# Redesigning a minibinder against a methyltransferase domain

The starting design is a 70-residue minibinder that lays its second strand alongside a strand of the target, a methyltransferase type 11 domain-containing protein from Pseudomonadota.

Target sequence: MARVVRPGGRLVLAVWTPDGNVFGMFKVIKQYMPKPEGQPPASPFAWGNTERLMELLGDAFELRFERGTSYYREPDAKAAWRTFVEGYGPVQTLAGKLDAERRNRFESDFVAFHEEFQDELGITVPRDYLIVQGVRR

Starting binder sequence: GKKYKLGLKLDRFGPLMILILEDVEEEIMKMSKYEVAQAALELFPSKEEAKALLSMLDDDEIEVRKEEIN

Backbone model:
Amino acid sequence: MARVVRPGGRLVLAVWTPDGNVFGMFKVIKQYMPKPEGQPPASPFAWGNTERLMELLGDAFELRFERGTSYYREPDAKAAWRTFVEGYGPVQTLAGKLDAERRNRFESDFVAFHEEFQDELGITVPRDYLIVQGVRR
Amino acid sequence: GKKYKLGLKLDRFGPLMILILEDVEEEIMKMSKYEVAQAALELFPSKEEAKALLSMLDDDEIEVRKEEIN
Repeated sequence: MARVVRPGGRLVLAVWTPDGNVFGMFKVIKQYMPKPEGQPPASPFAWGNTERLMELLGDAFELRFERGTSYYREPDAKAAWRTFVEGYGPVQTLAGKLDAERRNRFESDFVAFHEEFQDELGITVPRDYLIVQGVRR
Repeated sequence: GKKYKLGLKLDRFGPLMILILEDVEEEIMKMSKYEVAQAALELFPSKEEAKALLSMLDDDEIEVRKEEIN
């Protein structure tokens, strides 16, 4: 394996946490994706776990972690669907591959997820994240 | 010696899944965007997770910016 960061070089990573609402949204998307053959794939959201990051990166990097929350806002949940289907490649591609019935169900589930965050001003979705900073040993 | 900075954005919605590497090996400047993404993802917790993420992205979702640092 080639290590691309020289000793003394830096790593900055921003990742969603596995217990956050980005993961919750991804679970909705996953319901409509083709199932892989063989062993289930690992979750891409495992990267938001500091203990796991220490296990895999801690030998090569001196790591520091900071947590935060970003807020995704739209006028309503249907606006969120339009934003993702029009501008987020994985959702756009998936919606294009589904037949009409499944695409309508996908939209309905995606909208229902976001309606949980409705208030008088629209939707406000808290999205917890982790900032990882490392210096290459 | 020359120093290089690599910025990689794997998800265009929000600030998450952004990777910045500084003082990277010169050879990375000659790689395709998929080779860069794969090499960068080798630094993360699991190659299986990295492959899953890449398989979910089309060519438009992988943006790699490379620059020489003065």

Binder Ile18, Ile20 and Glu22 form backbone hydrogen bonds with target Ala14, Val12 and Arg10, respectively. Just beyond the strand, binder Asp23 makes a salt bridge with target Arg6. Binder Met17, Leu41, Phe44 and Leu53 gather around target Trp47, while binder Phe13 rests near target Tyr88.

All structures and outcomes here come from computation, and no affinity has been measured. Each variant is made from the best design so far and compared with it.

## 1. Glu26→Phe

Q: Binder Glu26, in the first helix, has no consistent contact with the target. What happens with phenylalanine in its place?

A: Predicted affinity falls sharply, and the variant has no reliable placement on the target. The old contacts do not explain this, though swapping a charge for a large nonpolar ring may disturb the binder itself. The starting design is kept.

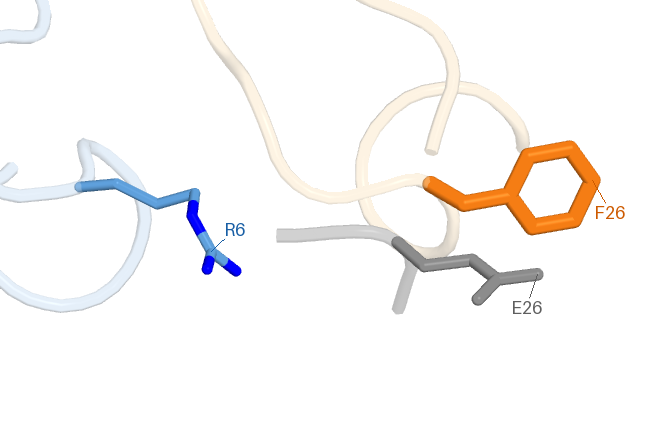
Binder Glu26→Phe near target Arg6, with the old side chain in gray, the new one in orange and the target in blue. Here and below, any dashes link polar atoms that lie close in one sampled model; only those that persist from model to model count as bonds in the text.

## 2. Pro45→Ile

Q: Binder Pro45, in the loop after the second helix, only grazes target Arg52. How does isoleucine fare here?

A: The variant comes out ahead in the prediction and becomes the best design so far. Ile45 packs against target Trp47, and the binder shifts. Binder Phe13 leaves target Thr83, meets target Phe26 and Ile29, and gains a backbone hydrogen bond to target Tyr88, while binder Asp11 and Glu61 lose contacts. Covering the tryptophan with a branched nonpolar side chain probably helps, although the shift may contribute too.

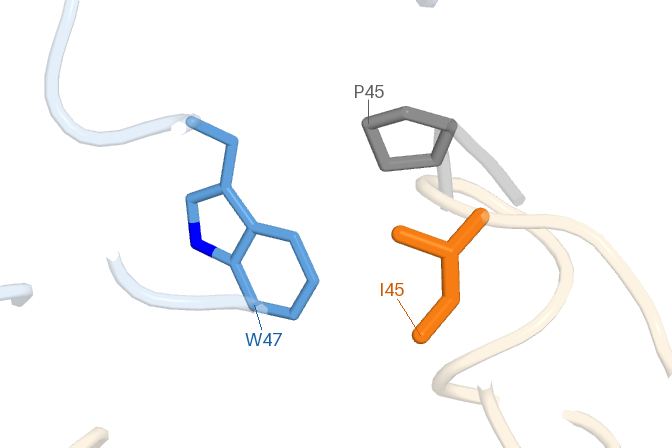
Binder Pro45→Ile beside target Trp47, with the old binder laid onto the new pose.

## 3. Glu42→Trp

Q: Binder Glu42, in the second helix, now just brushes target Met1. What does tryptophan do at this position?

A: The calculation strongly disfavors it and finds no dependable binding arrangement. So slight an original contact explains little, but the bulky ring may be hard to accommodate. The mutation is dropped.

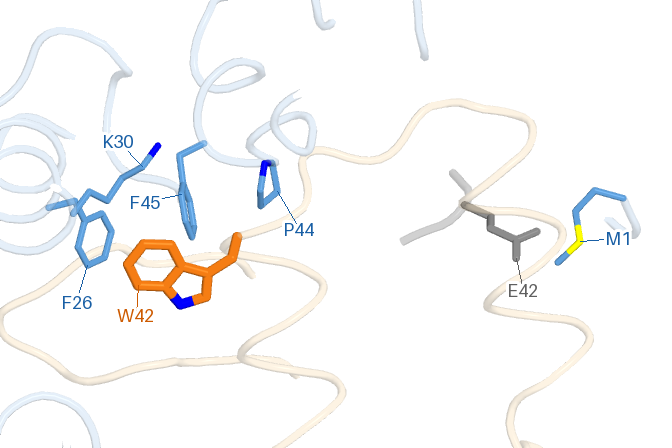
Binder Glu42→Trp, laid onto the earlier design's pose, with target Met1, Phe26, Lys30, Pro44 and Phe45.

## 4. Arg12→Gln

Q: Binder Arg12, in the first strand, makes glancing contact with target Phe26 and Tyr88. What follows from a change to glutamine?

A: Predicted affinity decreases, so Arg12 stays. The binder moves, and Gln12 and binder Gly14 form backbone hydrogen bonds with target Trp16. However, binder Phe13 loses its packing on target Phe26 and Ile29 and its bond to target Tyr88. The new contacts seem not to make up for displacing that ring.

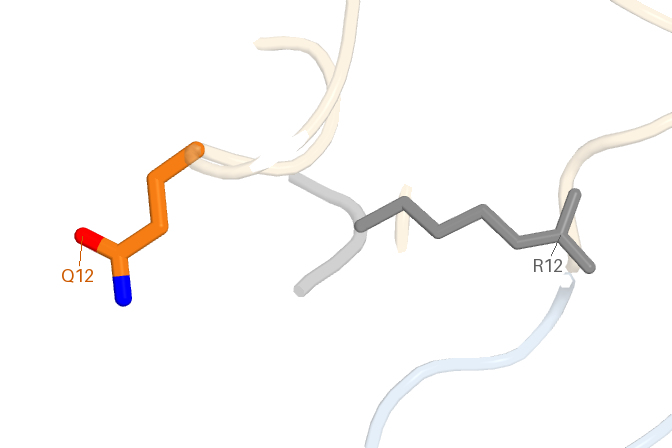
Binder Arg12→Gln, with the old binder laid onto the new pose and no target residue close enough to draw.

## 5. Arg12→Tyr

Q: Binder Arg12 still sits at the fringe of target Phe26 and Tyr88. How does tyrosine compare?

A: Predicted affinity is about the same, and the mutation is not adopted. Tyr12 only skims target Phe26, Met33 and Tyr88, with a mix of gains and losses elsewhere. In this pose the ring apparently finds no surface to settle on.

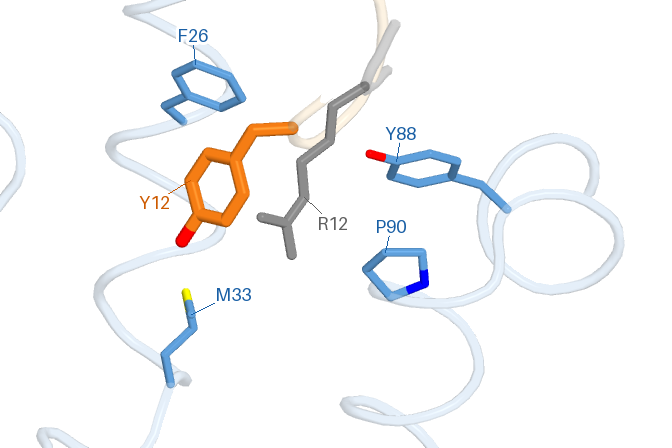
Binder Arg12→Tyr with target Phe26, Met33, Tyr88 and Pro90.

## 6. Phe44→Trp

Q: Binder Phe44, in the second helix, nestles against target Leu13, Leu53 and Leu57. What is the effect of tryptophan?

A: The variant scores far below the best design so far in the calculation, and its position on the target becomes uncertain. The leucines probably form a recess that fits a phenyl ring but not the larger indole. Phe44 is retained.

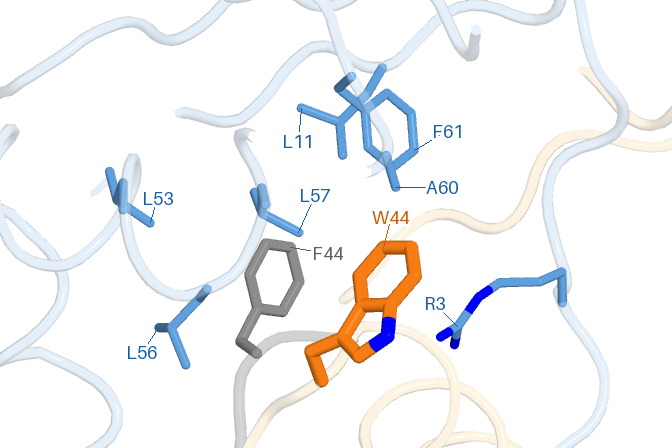
Binder Phe44→Trp, laid onto the earlier design's pose, among target residues including Leu11, Leu53, Leu57 and Phe61.

## 7. Pro15→Gln

Q: Binder Pro15, at the start of the second strand, has a backbone hydrogen bond with target Trp16. What happens when it becomes glutamine?

A: Predicted affinity rises, and Gln15 is carried forward alongside Ile45. The new side chain lies against target Phe23, Phe26 and Phe45. Binder Gly14 takes over the bond to target Trp16, and binder Arg12 and Met17 reach target Phe45. In exchange, binder Leu16 leaves target Phe26 and Phe45, and binder Phe13 stops packing on target Tyr88. Glutamine is polar, but its methylenes and flat amide can lie against aromatic rings. That reach, perhaps with a freer backbone, likely accounts for the gain.

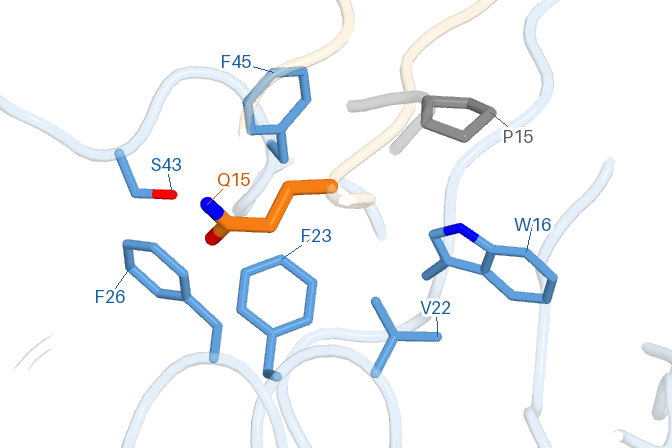
Binder Pro15→Gln, with the old binder laid onto the new pose, near target Trp16, Phe23, Phe26, Ser43 and Phe45.

## 8. Met56→Ile

Q: Binder Met56, in the third helix, leans on target Pro41. How does isoleucine perform?

A: The variant comes out far behind in the prediction and is discarded. Ile56 holds no lasting target contact, and the binder shifts. Binder Leu10 and Arg12 come away from target Phe45, and binder Phe13 from target Ile29. Isoleucine is shorter and branches close to the backbone, so it may fit this helix poorly and unsettle the surrounding interface.

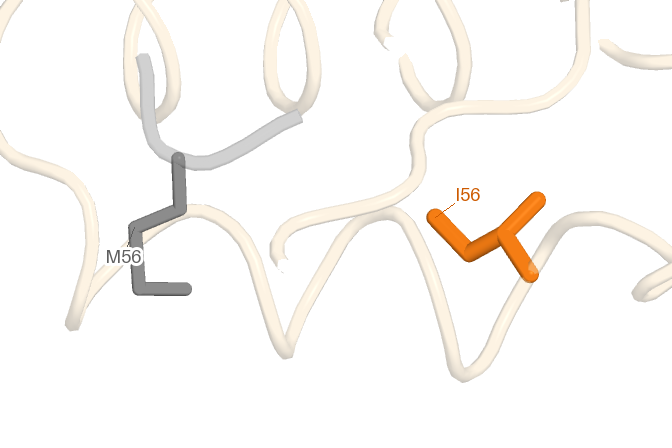
Binder Met56→Ile, with the old binder laid onto the new pose and no target residue near enough to show.

## 9. Asp23→Val

Q: Binder Asp23, in the loop after the second strand, engages target Arg6 through packing, a backbone hydrogen bond and a salt bridge. What does valine do?

A: Predicted affinity decreases steeply, with no trustworthy pose for the complex. Valine cannot pair with arginine's positive charge, and it may also suit the loop's shape less well. Either could loosen this end of the strand pairing. Asp23 remains.

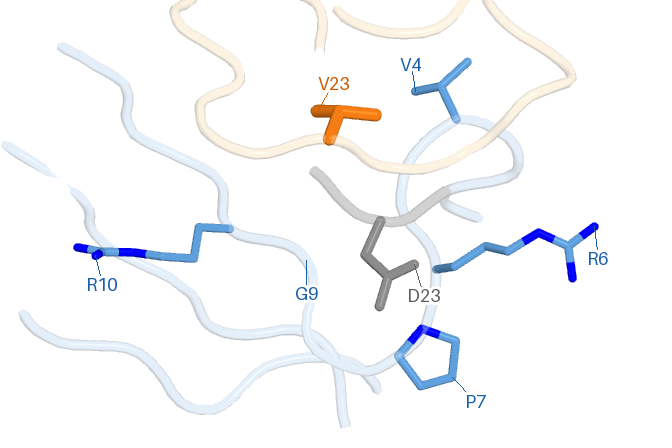
Binder Asp23→Val with target Val4, Arg6, Pro7, Gly9 and Arg10.

## 10. Glu42→Arg

Q: Binder Glu42 continues to make only faint contact with target Met1. What about arginine?

A: This mutation is heavily disfavored by the calculation, which cannot place the binder with confidence, and it is set aside. Arginine and tryptophan both add bulk and remove a negative charge. Either change could be responsible, and the contacts do not tell which.

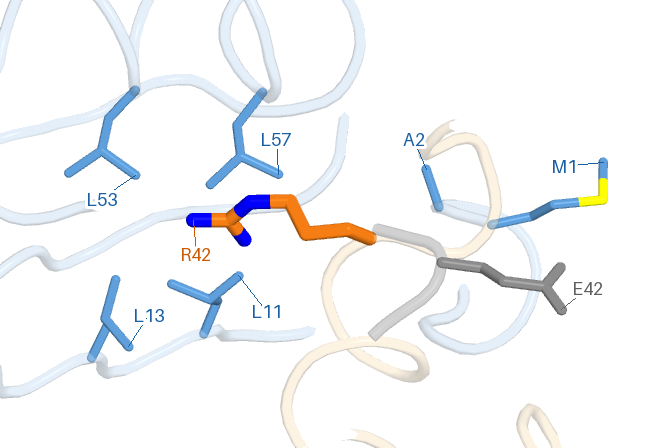
Binder Glu42→Arg, laid onto the earlier design's pose, with target Met1, Ala2, Leu11, Leu13, Leu53 and Leu57.

## 11. Arg12→Tyr

Q: With Gln15 in place, binder Arg12 rests on target Phe45. How does tyrosine fare in this setting?

A: Predicted affinity increases, making this variant the best design so far. Tyr12 packs against both target Phe26 and Phe45, although binder Met56 loses touch with target Pro41. The same mutation made little difference before Pro15→Gln, which suggests that Gln15 brings position 12 to where a ring can join the target's aromatic cluster.

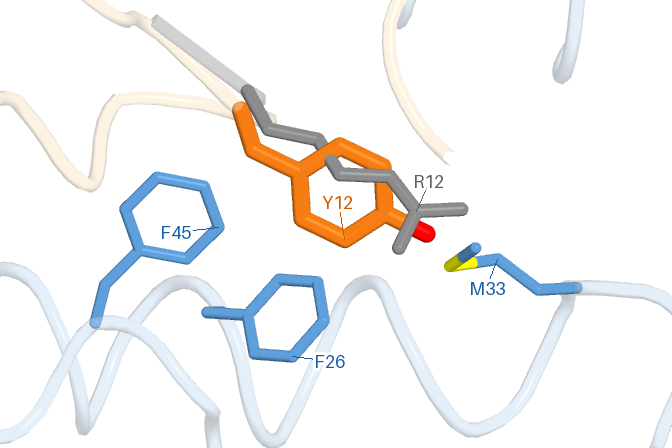
Binder Arg12→Tyr with target Phe26, Met33 and Phe45.

## 12. Ile18→Leu

Q: Binder Ile18, in the second strand, shares a backbone hydrogen bond with target Ala14. What is the result with leucine?

A: The two designs are roughly level in the prediction, and Ile18 is kept. Leu18 makes the same bond, and binder Met56 regains target Pro41. Because this position meets the target through its backbone, a similar side chain plausibly serves equally well.

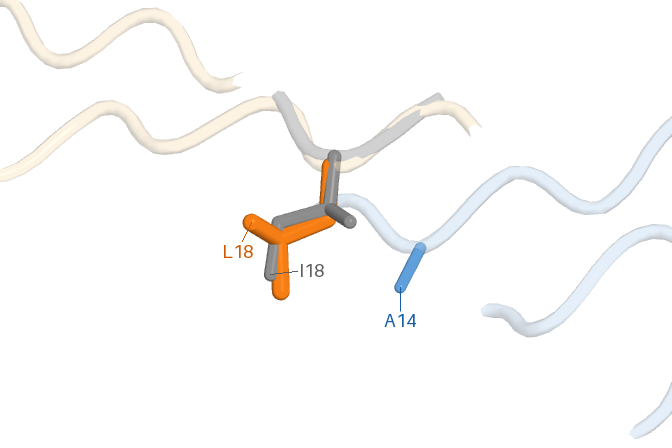
Binder Ile18→Leu opposite target Ala14.

## 13. Glu61→Ser

Q: Binder Glu61, in a loop beyond the third helix, lightly touches target Pro90. What happens with serine?

A: Predicted affinity hardly moves, so Glu61 stays. Ser61 is just as marginal a neighbor of target Pro90, suggesting that neither length nor charge matters much at this edge.

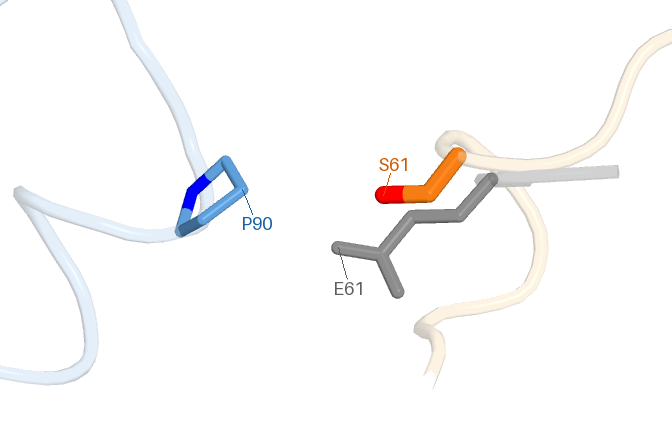
Binder Glu61→Ser near target Pro90.

## 14. Met17→Tyr

Q: Binder Met17, in the second strand, fits against target Leu13, Val15 and Trp47. How does tyrosine compare?

A: The variant comes out behind in the prediction and is not kept. Tyr17 retains target Val15 and Trp47, packs on target Phe45 and hydrogen-bonds to its backbone, but loses target Leu13. Flexible methionine probably fills this nonpolar space better than a rigid ring, even one that adds a hydrogen bond.

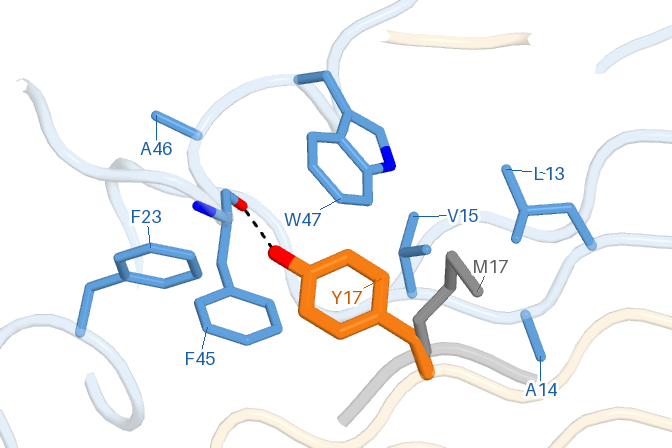
Binder Met17→Tyr among target residues including Leu13, Val15, Phe45 and Trp47.

## 15. Glu25→Phe

Q: Binder Glu25, in the loop before the first helix, lies on target Val4 and Arg6 and pairs its backbone with that valine. What does phenylalanine bring?

A: The calculation shows no clear preference, and Glu25 remains. Phe25 keeps those contacts and spreads onto target Arg3 and Val5. The extra coverage may simply offset the loss of a negative charge near the arginines.

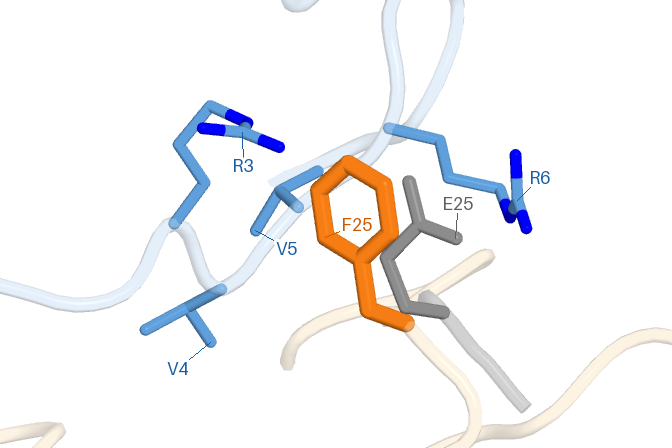
Binder Glu25→Phe along target Arg3, Val4, Val5 and Arg6.

## 16. Leu19→Tyr

Q: Binder Leu19, in the middle of the second strand, sits against target Leu11 and Leu13. What follows when it becomes tyrosine?

A: Predicted affinity falls a long way, and the mutation is rejected. Tyr19 keeps target Leu13 but loses target Leu11. Despite new contacts, including a salt bridge from binder Glu22 to target Arg10, binder Tyr12 leaves target Phe26 and Phe45, and binder Leu10 also leaves that Phe45. The larger ring likely fits poorly and disturbs packing farther along the interface.

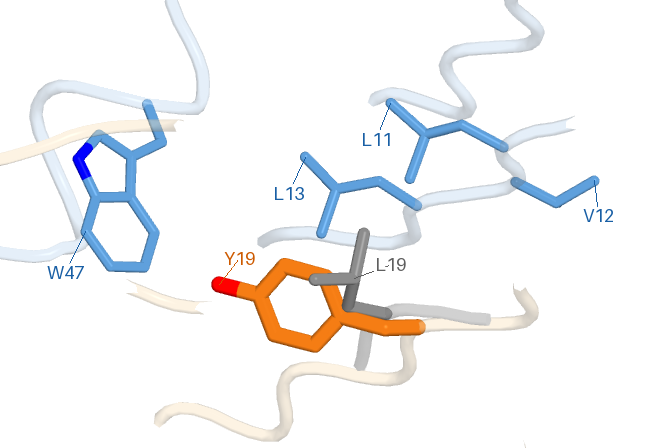
Binder Leu19→Tyr with target Leu11, Val12, Leu13 and Trp47.

## The final design

The best design overall is variant 11, which carries Arg12→Tyr + Pro15→Gln + Pro45→Ile. It comes out far ahead of the start in the prediction, with a confidently modelled interface.

Final binder sequence: GKKYKLGLKLDYFGQLMILILEDVEEEIMKMSKYEVAQAALELFISKEEAKALLSMLDDDEIEVRKEEIN

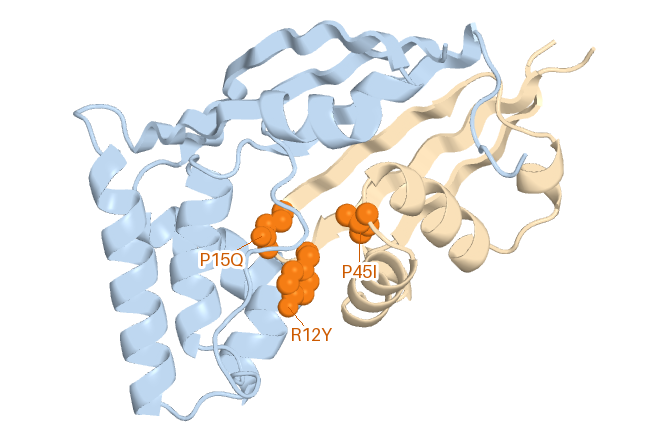
The final complex, with the target in pale blue, the binder in pale orange and the side chains that differ from the start as orange spheres.

## What this target wants from a binder

The predictions favor a binder strand paired with target Arg10, Val12 and Ala14, followed by aspartate at binder position 23 to meet target Arg6. Beside the strand, they favor nonpolar side chains of matching size: binder Met17 and Leu19 over target Leu13, binder Phe44 against the target's leucines, and binder Ile45 on target Trp47.

At the aromatic patch of target Phe23, Phe26 and Phe45, the preferred partners are binder Gln15 and, once that is present, Tyr12. Neighboring binder Phe13 covers target Phe26 and Ile29, and it loses ground in some disfavored variants.

The calculations argue against larger rings at binder positions 17, 19 and 44, valine at 23, isoleucine at 56 and glutamine at 12. They also favor keeping binder Glu26 and Glu42, even though these make little or no target contact. Binder positions 18, 25 and 61 tolerate the replacements tried, with no predicted gain.